The target is [ribosomal protein bS18]-alanine N-acetyltransferase from Desulfovibrio.

Target sequence: MHALERRCFSLPWSEAQCRAAFAQPAFAAFGLFRGPELLAYISVYHTLDELEILNLAVVPEERRKGFGRRILNAALHVARKMGMQKVLLEVRVGNHAAIALYRSSGFRQVGVRPRYYTDSGEDALIYVCSLQE

Starting nanobody, numbered sequentially along the chain: QVQLVESGGGLVQPRGSLRLSCAASGFLVFRRSMSWYRQAPGKEREMVSTISARDGNTNYSDSVKGRFTISRDNAKNTVYLHMNSLKPEDTAVYYCNAKYYFTDPWGQGTQVTVSS

The two are predicted to dock like this:
């Protein structure tokens, strides 16, 4: 599953980083498949009351077909079933497609970390989705 | 809950070596910018070294460059500070820090004392 991260991100996790993440009980990943073909995945890490979205990826040729929203909604559903109070993420300020997806999925911007991404010098926007009524 | 726990401090002779550990829980260390800071008595806390998220680029203060090395062990979810050629001026409480969403958690600190 996560061996495909290398094809989807400019700064993908190494094989060793993926293995280390799967060794952590708080880490989980979910995939959308068409037969044996992985179309999208989302990786998450949870604490007692918060779920962090680590990566959300759609295979490039399958983008703009709603798969990102589907996998995100699945993760939000799981977070609710686990009793999480909120879902957190960071996103590059220039990633307009991801920002639009998060905003339309109930996430709100709650902060900024200036120049957080060292490869581009880009800010990270902090988004939160509250799961409590 | 996010937590950082430092260990490995102690008393060491000049020109000696020491390895500090910072064990993290509640997040993956390679996902966060992780830093070592130190604070000598009567002084302000100062940056010692930083390892950046993902790509692992490292930075060092001029006072430790060439002597200290920051590294991480992703399987153990731990960040290390390898300190070599220690000097009395390196005597301080050493703190681990992470850049996390709304907070920048700190450990409790570990004392390093280099005898004069």
């Amino acid at each position: 599953m996560h061996a495909l991260e290398r094809r989807c991100f400019s700064l993908p996790w190494s094989e060793a980083q993926c293995r280390a993440a799967f060794a952590q009980p708080a880490f989980a990943a979910f995939g959308l498949f068409r037969g044996p073909e992985l179309l999208a995945y989302i990786s998450v890490y949870h604490t007692l009351d918060e779920l962090e979205i680590l990566n959300l990826a759609v295979v490039p040729e399958e983008r703009r077909k709603g798969f990102g929203r589907r996998i995100l909604n699945a993760a939000l559903h799981v977070a609710r079933k686990m009793g999480m109070q909120k879902v957190l993420l960071e996103v590059r300020v220039g990633n307009h497609a991801a920002i639009a997806l998060y905003r339309s999925s109930g996430f709100r911007q709650v902060g900024v970390r200036p120049r957080y991404y060292t490869d581009s010098g880009e800010d990270a926007l902090i988004y939160v989705c509250s799961l409590q009524e | 809950q996010v937590q950082l726990v430092e260990s490995g401090g102690g008393l060491v002779q000049p020109r000696g070596s020491l390895r500090l550990s910072c064990a993290a829980s509640g997040f993956l260390v390679f996902r966060r910018s992780m830093s070592w800071y130190r604070q000598a008595p009567g002084k302000e806390r100062e940056m010692v070294s930083t390892i950046s998220a993902r790509d692992g680029n490292t930075n060092y203060s001029d006072s430790v460059k060439g002597r200290f090395t920051i590294s991480r062990d992703n399987a153990k979810n731990t960040v290390y500070l390898h300190m070599n050629s220690l000097k009395p001026e390196d005597t301080a409480v050493y703190y681990c820090n992470a850049k996390y969403y709304f907070t920048d958690p700190w450990g409790q600190g570990t004392q390093v004392t280099v005898s004069s």

All structures and binding changes described here are computed predictions rather than measurements.

The first mutant, S52R, replaces a CDR2 serine of the nanobody that only grazes Thr118 in a target loop. It yields a binder predicted to be about equivalent to the starting design. Arg52 packs against Thr118 but forms no salt bridge, and small contacts are gained and lost elsewhere, apparently to no net benefit. The starting design remains the current lead.

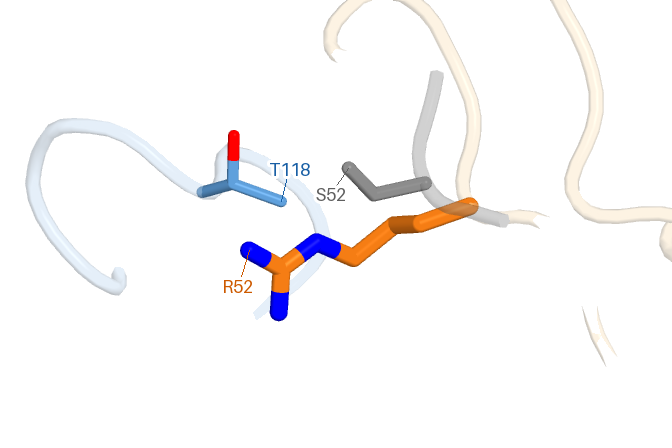
S52R beside target Thr118, with the old side chain in gray, the new one in orange and target residues in blue. Here and below, any dashes link polar atoms that lie close in one sampled model; the description keeps to bonds found in a majority of the models.

Y101F removes the hydroxyl from a CDR3 tyrosine. Tyr101 packs against the target's strand residues Glu52, Leu88, Leu89, Glu90 and Ile126, and forms hydrogen bonds to Glu52 and, through the backbone, to Arg113. The mutant's predicted grip on the target is no tighter or looser than before. Phe101 keeps the packing and the backbone bond, which suggests that the hydroxyl's bond to Glu52 is dispensable. The current lead stands.

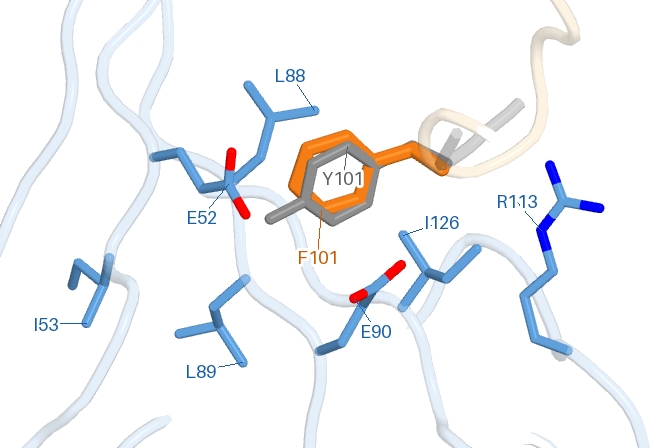
Y101F among target Glu52, Leu88, Leu89, Glu90, Arg113 and Ile126.

D55G+N57T alters CDR2, where Asp55 hydrogen-bonds to target Thr118 and Asn57 has no lasting contact. Predicted affinity stays level. Neither new residue engages the target, so the bond from Asp55 seems to be worth little in this setting. The pair is not kept.

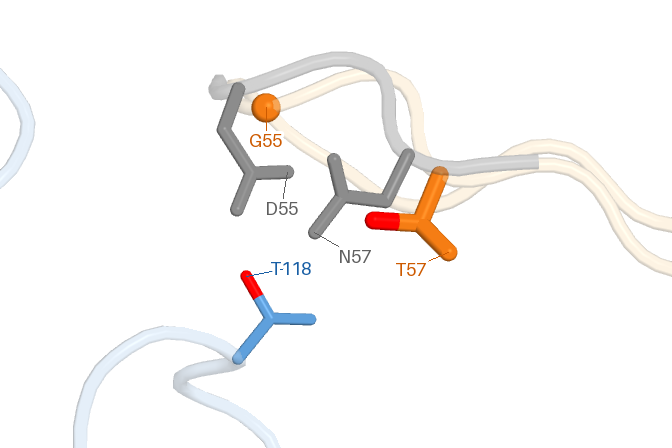
D55G+N57T near target Thr118.

F27S+Y101R replaces a CDR1 phenylalanine that brushes target Tyr45, along with the closely packed Tyr101. Together the mutations make predicted binding weaker, and they are discarded. The mutant cannot be placed reliably on the target. A flexible, charged arginine may be a poor substitute for a ring beside the target's leucines and isoleucine, but Ser27 could share the blame.

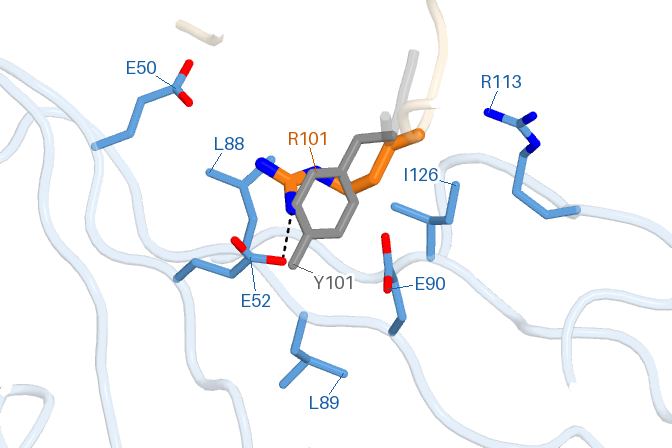
The Y101R mutation with target Glu52, Leu88, Glu90, Arg113 and Ile126.

L28M+F30Y changes CDR1, where Leu28 rests on target Ala21, Gln24 and Tyr45, and Phe30 on Trp13 and Gln17. The mutant shows essentially unchanged binding in the prediction. Met28 trades Gln24 for target Phe27, while Tyr30 keeps the old ring's partners. Nearby, the nanobody gains contact with target Tyr116, but its Arg31 loses a salt bridge to Glu52. These conservative replacements seem to exchange contacts of similar value, and the current lead is retained.

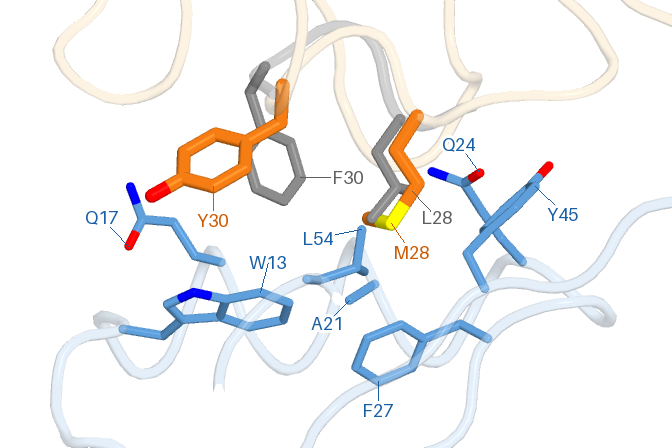
L28M+F30Y with target Trp13, Gln17, Ala21, Gln24, Phe27 and Tyr45.

F30G removes the side chain that lies against target Trp13 and Gln17. Applied to the current lead, it yields a binder of about the same predicted strength and is not adopted. Gly30 makes no persistent contact, and the salt bridge from the nanobody's Arg31 again disappears. Since phenylalanine, tyrosine and glycine all perform alike, position 30 probably contributes little.

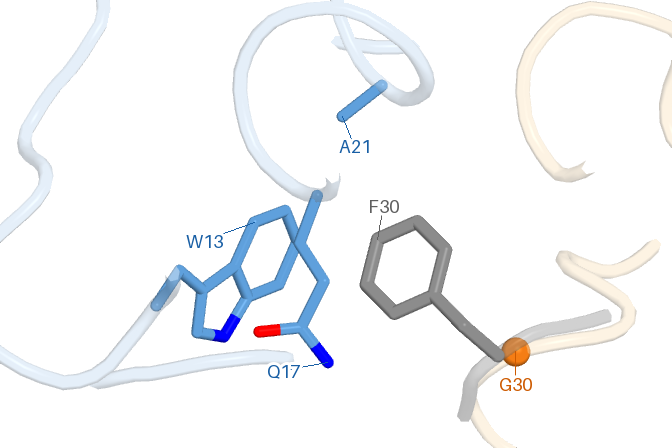
F30G beside target Trp13, Gln17 and Ala21.

S33D puts a negative charge on a CDR1 position that has no regular partner on the target. The mutant's modelled grip is much as before. Asp33 finds no partner either, and the nanobody's hydrogen bonds to target Gln17, Tyr116 and Thr118 lapse without evident cost. The starting design stays in place.

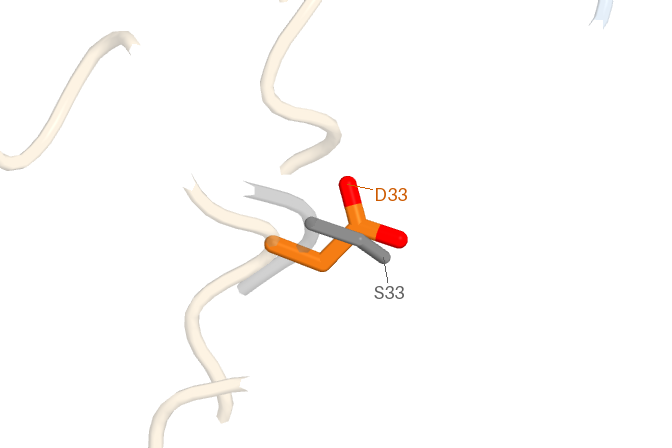
S33D, with no target residue close enough to be drawn.

R31F replaces a CDR1 arginine that packs against target Trp13 and Leu54, forms a salt bridge with Glu52 and makes a backbone hydrogen bond to Tyr116. Predicted affinity rises sharply, and this mutant becomes the current lead. Phe31 gives up the salt bridge but keeps the packing and the backbone bond. A rigid, nonpolar ring probably suits the tryptophan and leucine better than a charged group that must shed water to sit there. The surrounding contacts also shift: the nanobody's Ser33 now engages Tyr116, and its Ser52 hydrogen-bonds to Thr118.

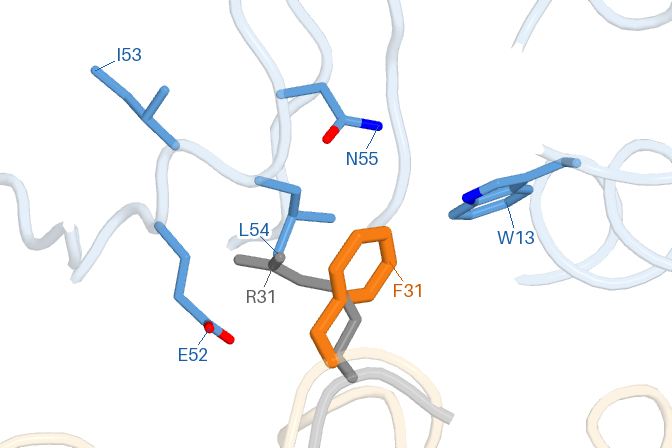
R31F with target Trp13, Glu52, Leu54 and Asn55.

N57S shortens a CDR2 asparagine that, in the current lead, hydrogen-bonds to target Thr118. It makes no appreciable difference to predicted binding. Ser57 scarcely reaches Thr118, and the bond from the nanobody's Ser52 is lost too, so these individual bonds appear expendable. Asn57 is retained.

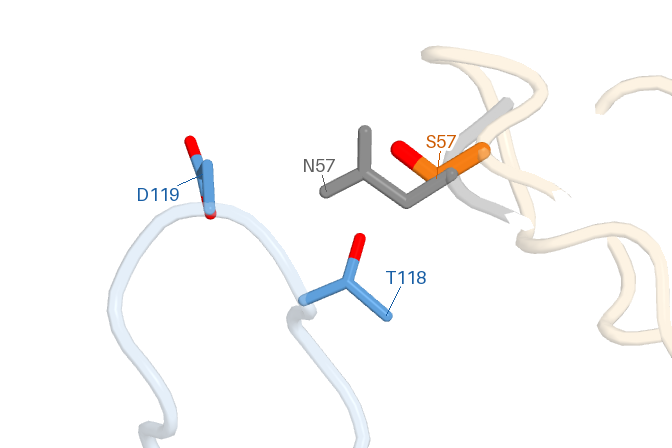
N57S near target Thr118 and Asp119.

R54L replaces a CDR2 arginine that now hydrogen-bonds to target Asn55 and to the backbone of target Leu54. The mutant shows far poorer predicted binding and is set aside. The new leucine makes only glancing contact with target Gln17. It has neither arginine's reach nor its hydrogen-bond donors, which likely explains why nonpolar character alone does not serve here.

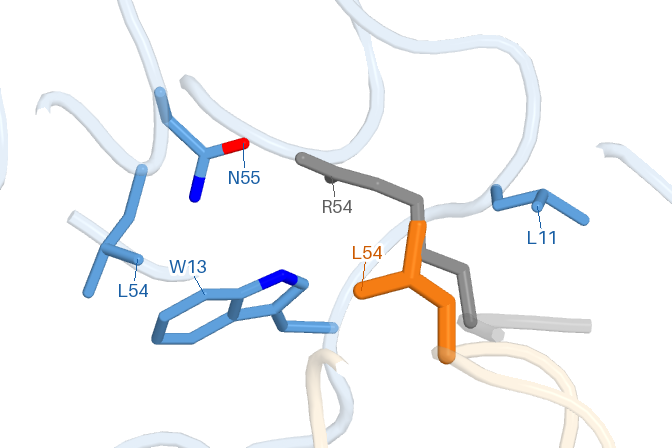
R54L in the nanobody, with target Trp13, Leu54 and Asn55.

F102Q changes a CDR3 ring that lies on the target's strand residues Val110 and Ile126. It yields a much looser binder in the model. Gln102 still touches Ile126 but loses Val110. A polar amide probably covers this hydrophobic patch less well than a broad aromatic face, so the current lead keeps Phe102.

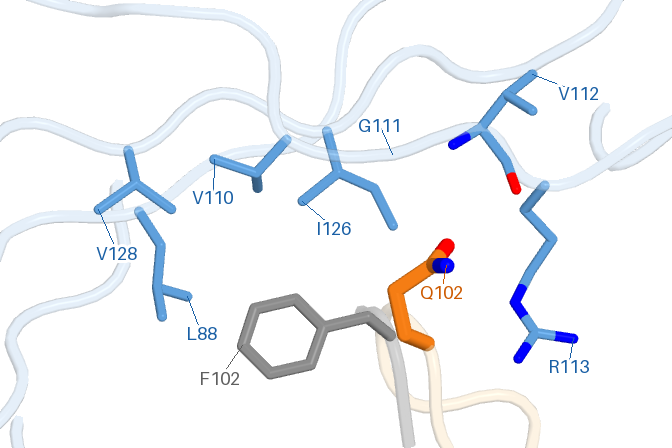
F102Q with target Leu88, Val110, Ile126 and Val128.

N57Y+Y100N replaces the CDR2 asparagine bonded to target Thr118 and a CDR3 tyrosine packed against target Glu52. The mutant's predicted grip is far looser than the current lead's, and the pair is dropped. No dependable binding position emerges. Lost packing at position 100 is one plausible cause and crowding by the bulky Tyr57 another, and this mutant cannot separate them.

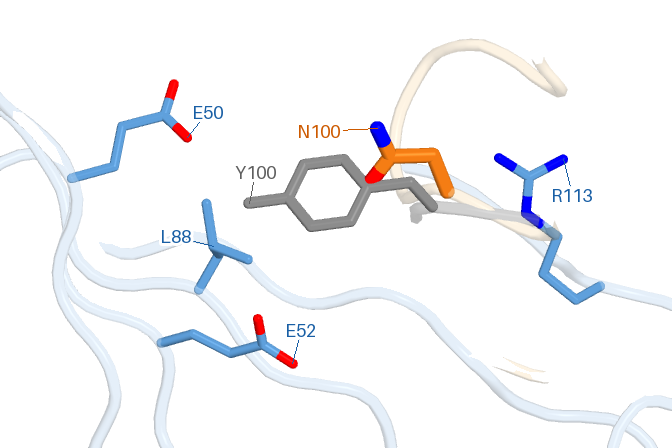
The Y100N mutation with target Glu50, Glu52, Leu88 and Arg113.

F31R+Y101L restores arginine in place of the ring on target Trp13 and Leu54, and substitutes leucine for the tyrosine lying across Glu52, Leu88, Leu89, Glu90 and Ile126. Predicted affinity falls steeply. Arg31 forms salt bridges with Glu52 and Glu90, but the nanobody's Ser33 and Ser52 lose their bonds to the target, and Leu101 no longer reaches Glu52 or Leu89. Undoing R31F probably accounts for much of the drop, salt bridges notwithstanding, leaving the cost of Leu101 uncertain. Neither mutation is carried forward.

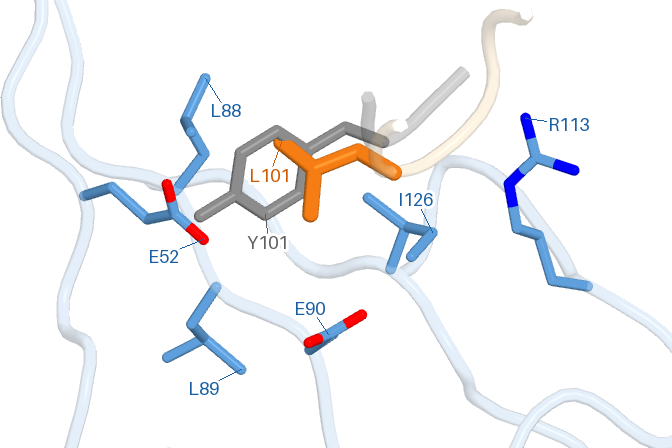
The Y101L mutation with target Glu52, Leu88, Leu89, Glu90, Arg113 and Ile126.

R32F+D55S removes charges from CDR1 and CDR2. Arg32 forms a salt bridge with target Glu90, while Asp55 hydrogen-bonds to Thr118 but sits close to the similarly charged Asp119. The pair makes predicted binding stronger, and this mutant becomes the current lead. Phe32 packs against Glu90, and Ser55 keeps the Thr118 bond while resting against Asp119. In CDR3, Tyr100 gains a hydrogen bond to target Glu52, and Lys99 gains a backbone bond to Tyr116 and no longer holds its charge close to Arg113. Reduced repulsion and added ring packing may both help, but neither mutation is tested alone.

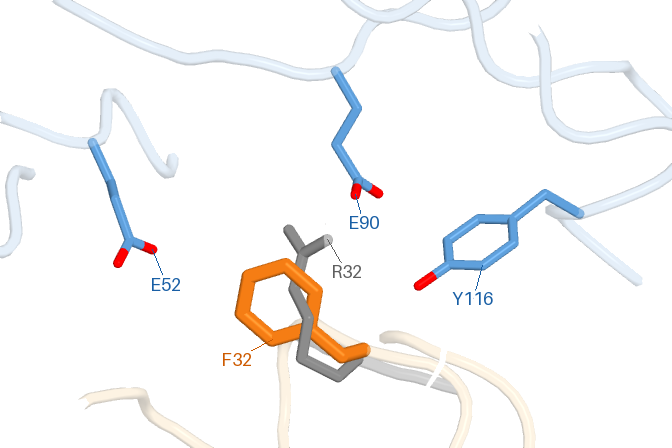
The R32F mutation with target Glu52, Glu90 and Tyr116.

F31Y+R54S adds a hydroxyl to the ring against target Trp13 and Leu54, and shortens the arginine bonded to target Asn55 and the Leu54 backbone. The mutant shows much poorer predicted binding and is not kept. Its placement on the target is uncertain. Losing the arginine could be enough, as R54L suggests, so little can be concluded about Tyr31.

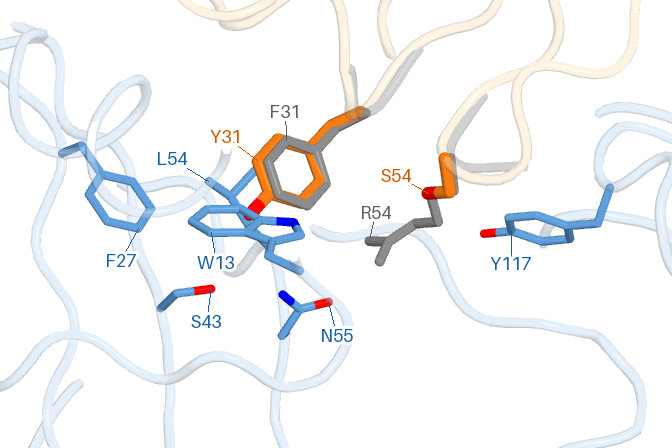
F31Y+R54S laid onto the earlier design's pose, with target Trp13, Leu54, Asn55 and Tyr117.

R54I+F102L replaces the same hydrogen-bonding arginine and the ring covering target Val110 and Ile126. It yields a binder predicted to be far looser than the current lead, which stands. The model settles on no trustworthy complex. Isoleucine cannot supply arginine's side-chain bonds, and leucine offers less surface than phenylalanine, but whether Leu102 alone would be tolerated is unknown.

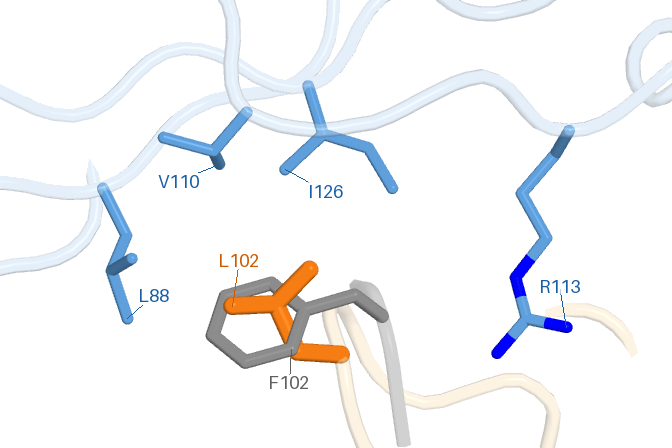
The F102L mutation laid onto the earlier design's pose, with target Leu88, Val110, Arg113 and Ile126.

L28R introduces a charge in CDR1, where Leu28 now packs against target Gln24, Phe27 and Tyr45. The mutant's modelled grip is much looser, and it is discarded. With no reliable placement, its contacts cannot be read. Methionine was tolerated here in an earlier double mutant, which suggests that this largely aromatic surface prefers a nonpolar partner.

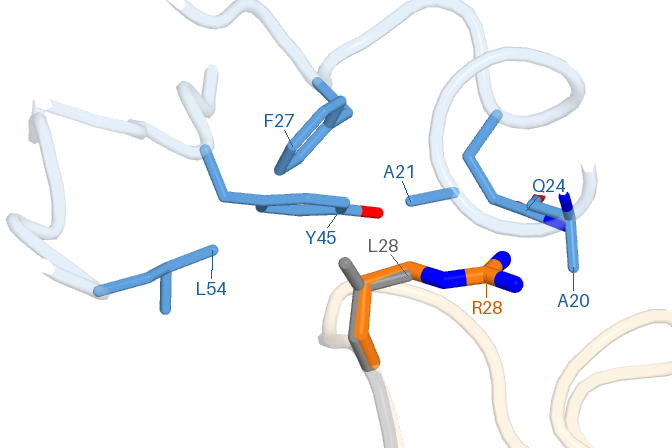
L28R laid onto the earlier design's pose, with target Ala21, Gln24, Phe27 and Tyr45.

The best design overall carries R31F+R32F+D55S. It is predicted to bind far more strongly than the starting nanobody, and its interface is modelled with confidence.

Final sequence: QVQLVESGGGLVQPRGSLRLSCAASGFLVFFFSMSWYRQAPGKEREMVSTISARSGNTNYSDSVKGRFTISRDNAKNTVYLHMNSLKPEDTAVYYCNAKYYFTDPWGQGTQVTVSS

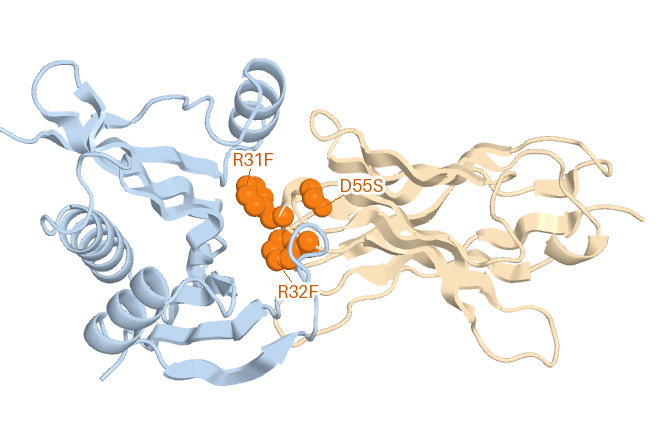
The final complex, with the target in pale blue, the nanobody in pale orange and side chains that differ from the start as orange spheres.

For this target, the predictions favor nonpolar side chains on its hydrophobic patches: phenylalanine at nanobody position 31 against Trp13 and Leu54, phenylalanine at 102 over Val110 and Ile126, and leucine or perhaps methionine at 28 beside Phe27 and Tyr45. At 101, either tyrosine or phenylalanine serves against Leu88, Leu89 and Ile126. The best-supported polar requirement is the nanobody's Arg54, which reaches target Asn55 and the Leu54 backbone. Phe32 against Glu90 and a neutral Ser55 beside Asp119 are favored as a pair, and the nanobody's Tyr100 is worth keeping, though its role is not isolated. Position 30 and the individual hydrogen bonds to target Thr118 appear more forgiving.

The predictions argue against arginine at nanobody positions 28 and 31, glutamine at 102, and replacing Arg54 with a side chain that cannot make its bonds. Although the target's Glu52 and Glu90 offer salt bridges, the designs predicted to bind best give those up and pack aromatic rings against this surface instead.